Researcher: What surface does this nanobody cover?

Modeller: A largely nonpolar helix face, with neighbouring strands and loops, on a bacterial enoyl-ACP reductase-like protein. All structures and outcomes here are computed, not measured.

Researcher: The target is: MTVSGGGAIVNVSSAAATLGSPGEYVHYAAAKGAVDTMTVGLSKEVGPAGIRVNAVAPGVIRTEFHADPERPDKLGPSTPLGRPGLPEEIAGAVAWLLSPDASYATGTVMRVAGGR

The starting binder is: EVQLLESGGGLVQPGGSLRLSCAASGRTEGILLMGWFRQAPGKGREFVATIIVSNGRTYYGDSVKGRFTISRDNSKNTAYLQMNSLRAEDTAVYYCAALAEEPVSEGLYIFEFYWGQGTQVTVSS

Is binding diminished in the binder mutant p.Arg27Tyr + p.Leu108Trp?

Modeller: No, it is predicted to be undiminished. Binder position 27 loses target Phe65, while 108 trades target Ala17, Leu19 and Tyr28 for Glu24 and Tyr25. Those contacts seem replaceable. The starting sequence remains the working design, on which each mutant is built.

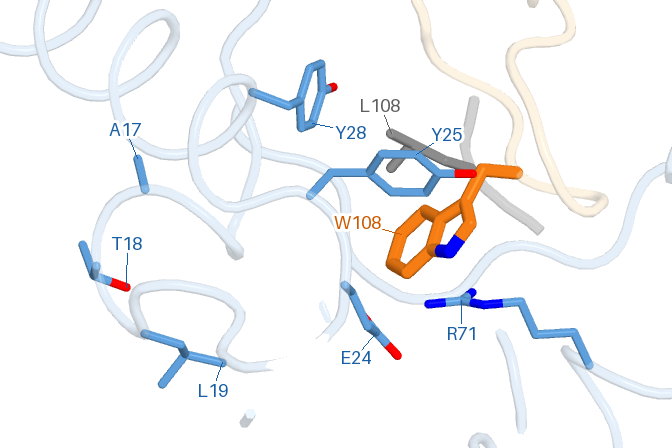
The change p.Leu108Trp near target Leu19, Glu24 and Tyr25, with the old side chain gray, the new orange and the target blue. Only one of the repeated predictions is pictured each time, with dashes for its possible hydrogen bonds; the text goes by what most predictions agree on, which may be fewer bonds.

Researcher: Would p.Pro103Tyr + p.Phe113Tyr make a stronger or weaker candidate?

Modeller: Neither; it is modelled as equivalent and is not kept. Binder Tyr103 only grazes target Phe65, where proline rested. Binder Tyr113 keeps target Val3 but exchanges Val94 for Met1, Thr2 and Val12.

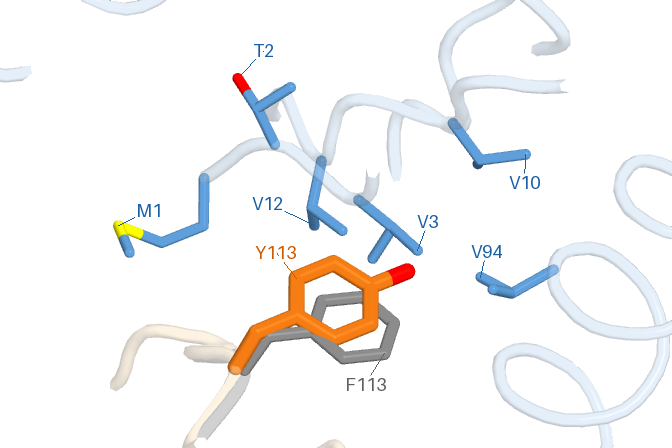
The change p.Phe113Tyr near target Val3, Val12 and Val94.

Researcher: Any binding benefit from p.Ile52Leu + p.Leu108Gly?

Modeller: Yes, a predicted benefit, and both changes enter the working design. Binder Leu52 retains target Ala91 and Ala95 and adds Gly92, perhaps because branching farther from the backbone suits this flat helix face. Binder Gly108 gives up target Ala17, Leu19 and Tyr28, but may let CDR3 settle differently. Neither change can take sole credit.

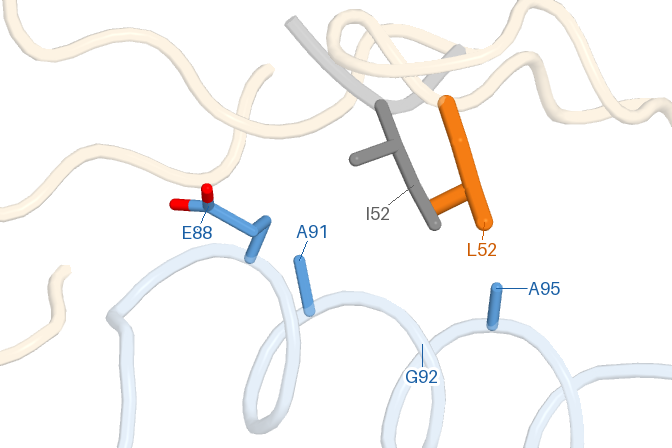
The change p.Ile52Leu near target Ala91, Gly92 and Ala95.

Researcher: Characterise the outcome of p.Leu52Tyr + p.Gly107Thr.

Modeller: Greatly impaired predicted binding, so both are dropped. In the working design, Leu52 lies against the target helix and Gly107 makes a backbone hydrogen bond with target Ala67. Tyrosine might crowd the helix, or threonine strain the loop, but the mutant cannot be placed reliably, so this is conjecture.

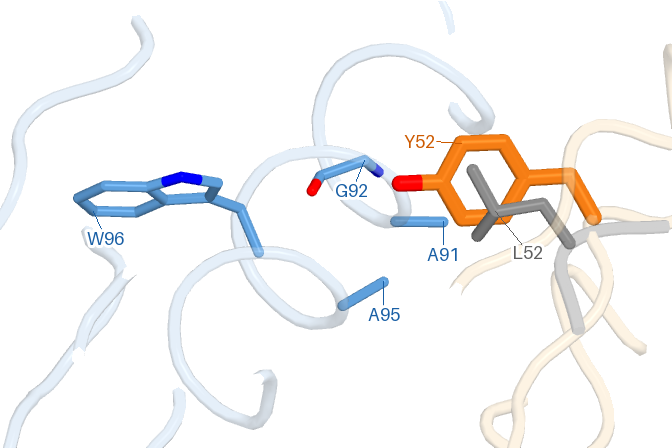
The change p.Leu52Tyr near target Ala91, Ala95 and Trp96.

Researcher: Does p.Arg27Lys + p.Tyr59Ala diminish binding?

Modeller: No, predicted binding holds, and the working design stands. Binder Lys27 loses target Phe65. Binder Ala59 gives up the ring's packing against target Ala95 and Trp96 and only brushes Ser99, so that broad contact appears dispensable.

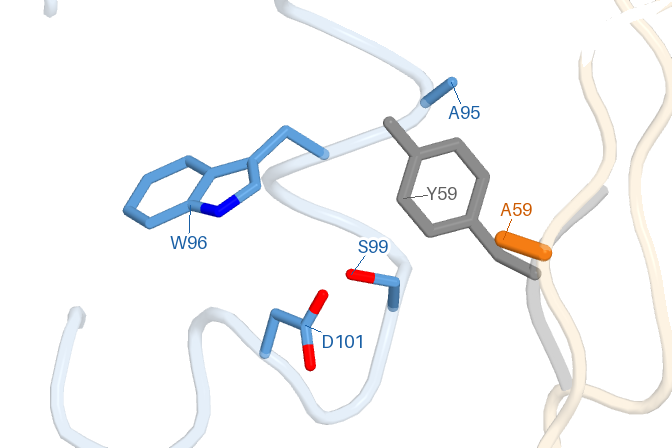
The change p.Tyr59Ala near target Ala95, Trp96 and Ser99.

Researcher: Is p.Ile110Arg a stronger or weaker candidate?

Modeller: Stronger, the prediction says, and it is carried forward. Binder Ile110 has no consistent partner, and arginine merely skims target Ala16, so contacts do not explain the gain. A charged side chain may simply suit an exposed position better.

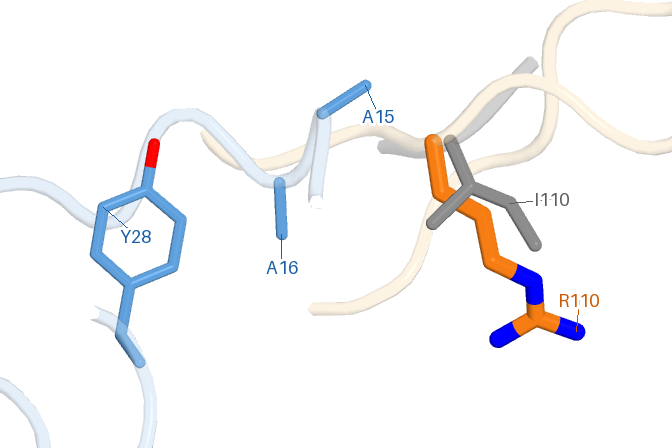
The change p.Ile110Arg near target Ala15, Ala16 and Tyr28.

Researcher: Any benefit from p.Tyr109Trp + p.Phe113Leu?

Modeller: None. It is a large predicted liability and is discarded. Binder Trp109 keeps target Ile61 and Thr63 and adds Pro58, but loses the hydrogen bond to the Gly59 backbone. Binder Leu113 loses target Val3 and Val94. Between them, binder Phe111 loses target Pro58 and Pro87, suggesting that the whole aromatic cluster is disturbed.

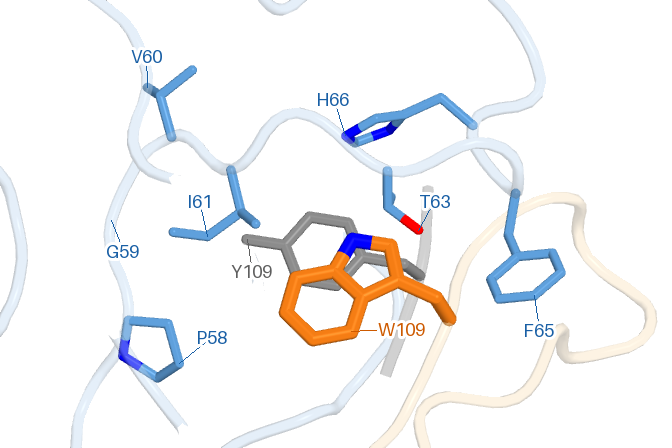
The change p.Tyr109Trp near target Pro58, Gly59, Ile61 and Thr63.

Researcher: Characterise the outcome of p.Leu99Phe + p.Tyr109Phe.

Modeller: Improved binding is predicted, and both join the working design. Binder Phe99 adds target Ile90 to Ala91 and Val94, plausibly filling nonpolar space. Binder Phe109 forgoes the hydrogen bond to target Gly59, keeps Ile61 and Thr63, and gains Phe65 and His66. That bond therefore seems unnecessary, though either change could drive the gain.

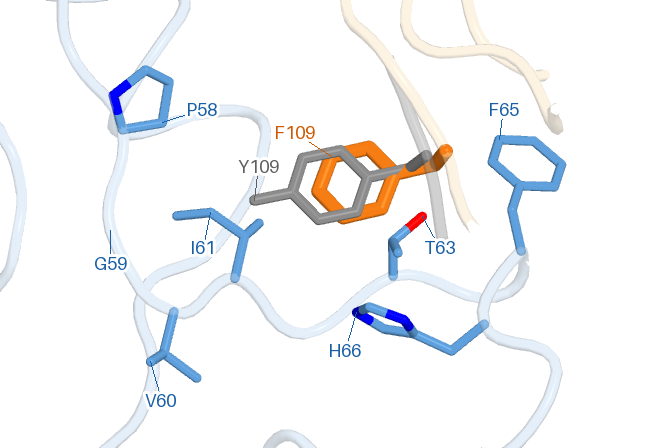
The change p.Tyr109Phe near target Ile61, Thr63, Phe65 and His66.

Researcher: Is binding diminished with p.Val53Trp + p.Ser54Lys?

Modeller: No, it is computed to be about the same, and neither is adopted. Binder position 53 has no lasting target contact either way. Binder Lys54 forms a salt bridge with target Glu88, which serine already touches; competition from water may offset its value.

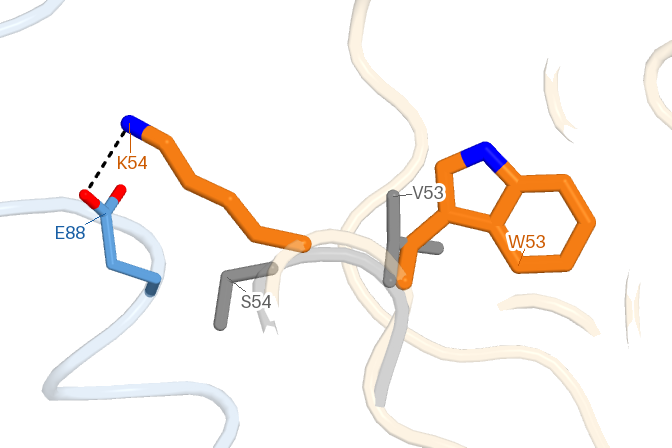
The changes p.Val53Trp + p.Ser54Lys, with target Glu88.

Researcher: Would p.Leu33Phe + p.Glu101Leu be stronger or weaker?

Modeller: Neither, by prediction, so the working design stays. Binder Phe33 extends from target Ala95 to Ala91, Val94 and Leu98, but binder Leu52 and Phe37 lose helix contacts. Binder Leu101 still touches target Thr63 without glutamate's hydrogen bond. Gains and losses may cancel.

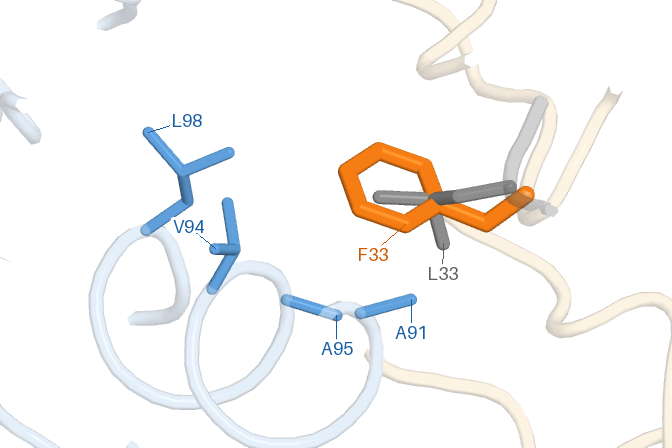
The change p.Leu33Phe near target Ala91, Val94, Ala95 and Leu98.

Researcher: Any benefit from p.Leu33Asn?

Modeller: None; it is a predicted liability and is left out. Binder Asn33 swaps packing against target Ala95 for a hydrogen bond to the Ala91 backbone, and binder Leu52 comes off the helix. With leucine and phenylalanine both accommodated, this spot appears to favor a nonpolar side chain.

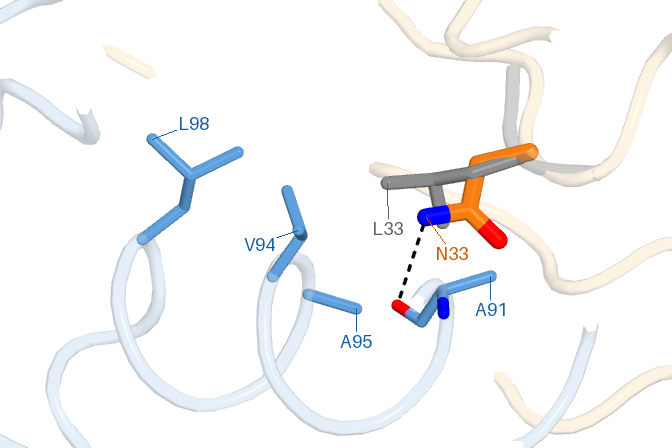
The change p.Leu33Asn near target Ala91 and Ala95.

Researcher: Characterise the outcome of p.Phe99Met + p.Gly108Val.

Modeller: Severely impaired binding is expected, so neither is kept. Binder Met99 loses target Ile90. Binder Val108 meets target Ala16, while its neighbour Gly107 loses the backbone bond to target Ala67. The missing ring, a loop distorted by branched valine, or both could be responsible.

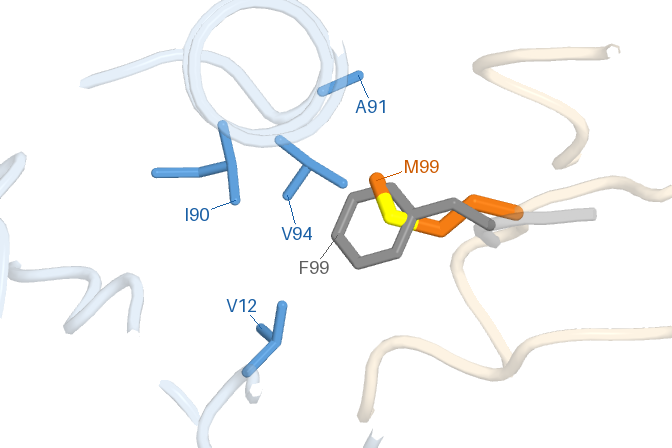
The change p.Phe99Met near target Ile90, Ala91 and Val94.

Researcher: Does p.Phe113His diminish binding?

Modeller: No, modelled binding is undiminished, though phenylalanine stays. Binder His113 replaces packing against target Val10 and Val94 with a hydrogen bond to the Val10 backbone, apparently an even trade.

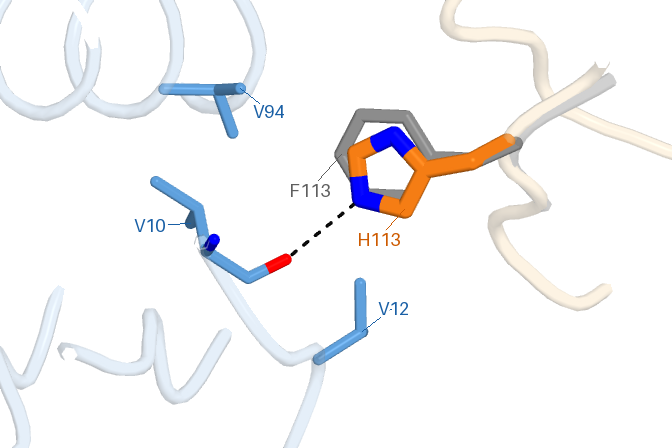
The change p.Phe113His near target Val10, Val12 and Val94.

Researcher: Is p.Arg27His stronger or weaker?

Modeller: It seems equivalent in the prediction, so arginine remains. Binder His27 rests against target Phe65, which arginine now only grazes, but this contact appears to matter little.

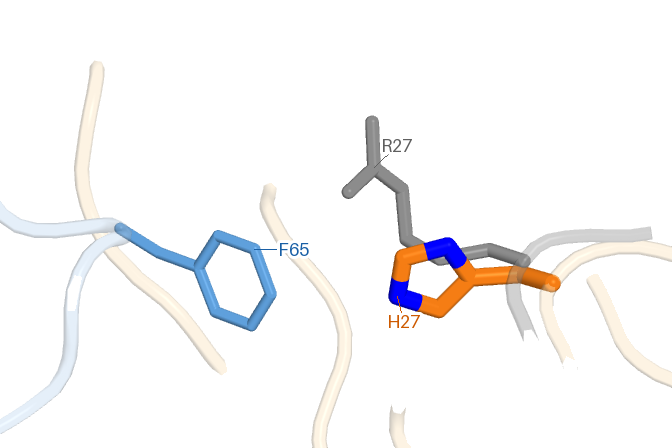
The change p.Arg27His near target Phe65.

Researcher: Any benefit from p.Arg27Asn + p.Glu29Gly?

Modeller: No predicted benefit, no harm, and neither is retained. Both binder positions end up without a stable target contact. Removing binder Glu29 takes a like charge away from target Glu64, so any repulsion there is probably mild.

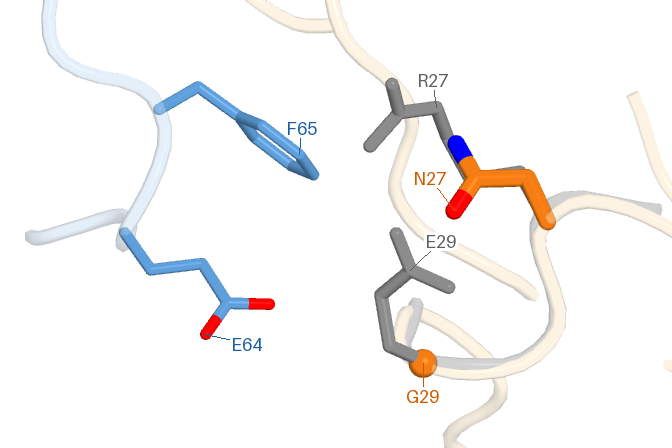
The changes p.Arg27Asn + p.Glu29Gly near target Glu64 and Phe65.

Researcher: Which design is best overall?

Modeller: The one carrying p.Ile52Leu + p.Leu99Phe + p.Leu108Gly + p.Tyr109Phe + p.Ile110Arg. It is predicted to bind far better than the start, with a confidently modelled interface.

Its sequence is: EVQLLESGGGLVQPGGSLRLSCAASGRTEGILLMGWFRQAPGKGREFVATILVSNGRTYYGDSVKGRFTISRDNSKNTAYLQMNSLRAEDTAVYYCAAFAEEPVSEGGFRFEFYWGQGTQVTVSS

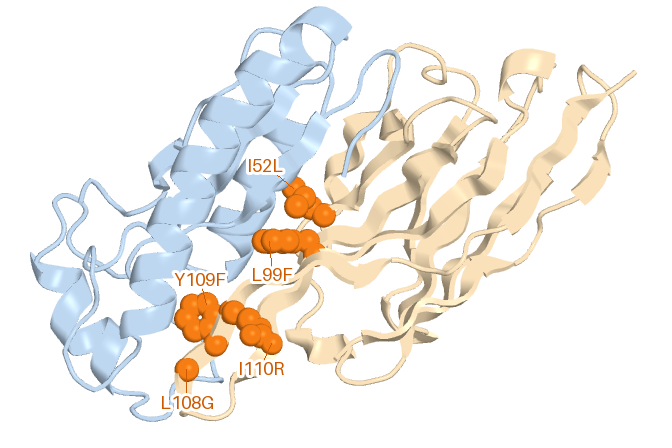
The final complex, with the target pale blue, the binder pale orange and the changed side chains as orange spheres.

Researcher: What does this target want from a binder?

Modeller: The predictions favor well-fitted nonpolar packing. Binder Leu33, Leu52 and Phe99 cover the target helix from Ile90 to Ala95. Binder Phe109 meets the target loop from Ile61 to His66, while binder Phe111 and Phe113 reach the strands. Position 113 also accepts tyrosine or histidine.

Within CDR3, they favor arginine at 110 and glycines at 107 and 108, with the backbone bond to target Ala67 intact, although 108 tolerates bulk in the starting design. The changes at binder positions 27, 29, 53, 54 and 59 make little difference.

They argue against polar asparagine at binder position 33, and against three pairs whose members cannot be blamed separately: p.Leu52Tyr + p.Gly107Thr, p.Tyr109Trp + p.Phe113Leu, and p.Phe99Met + p.Gly108Val. On this surface, they reward snug hydrophobic contact more than an added hydrogen bond or salt bridge.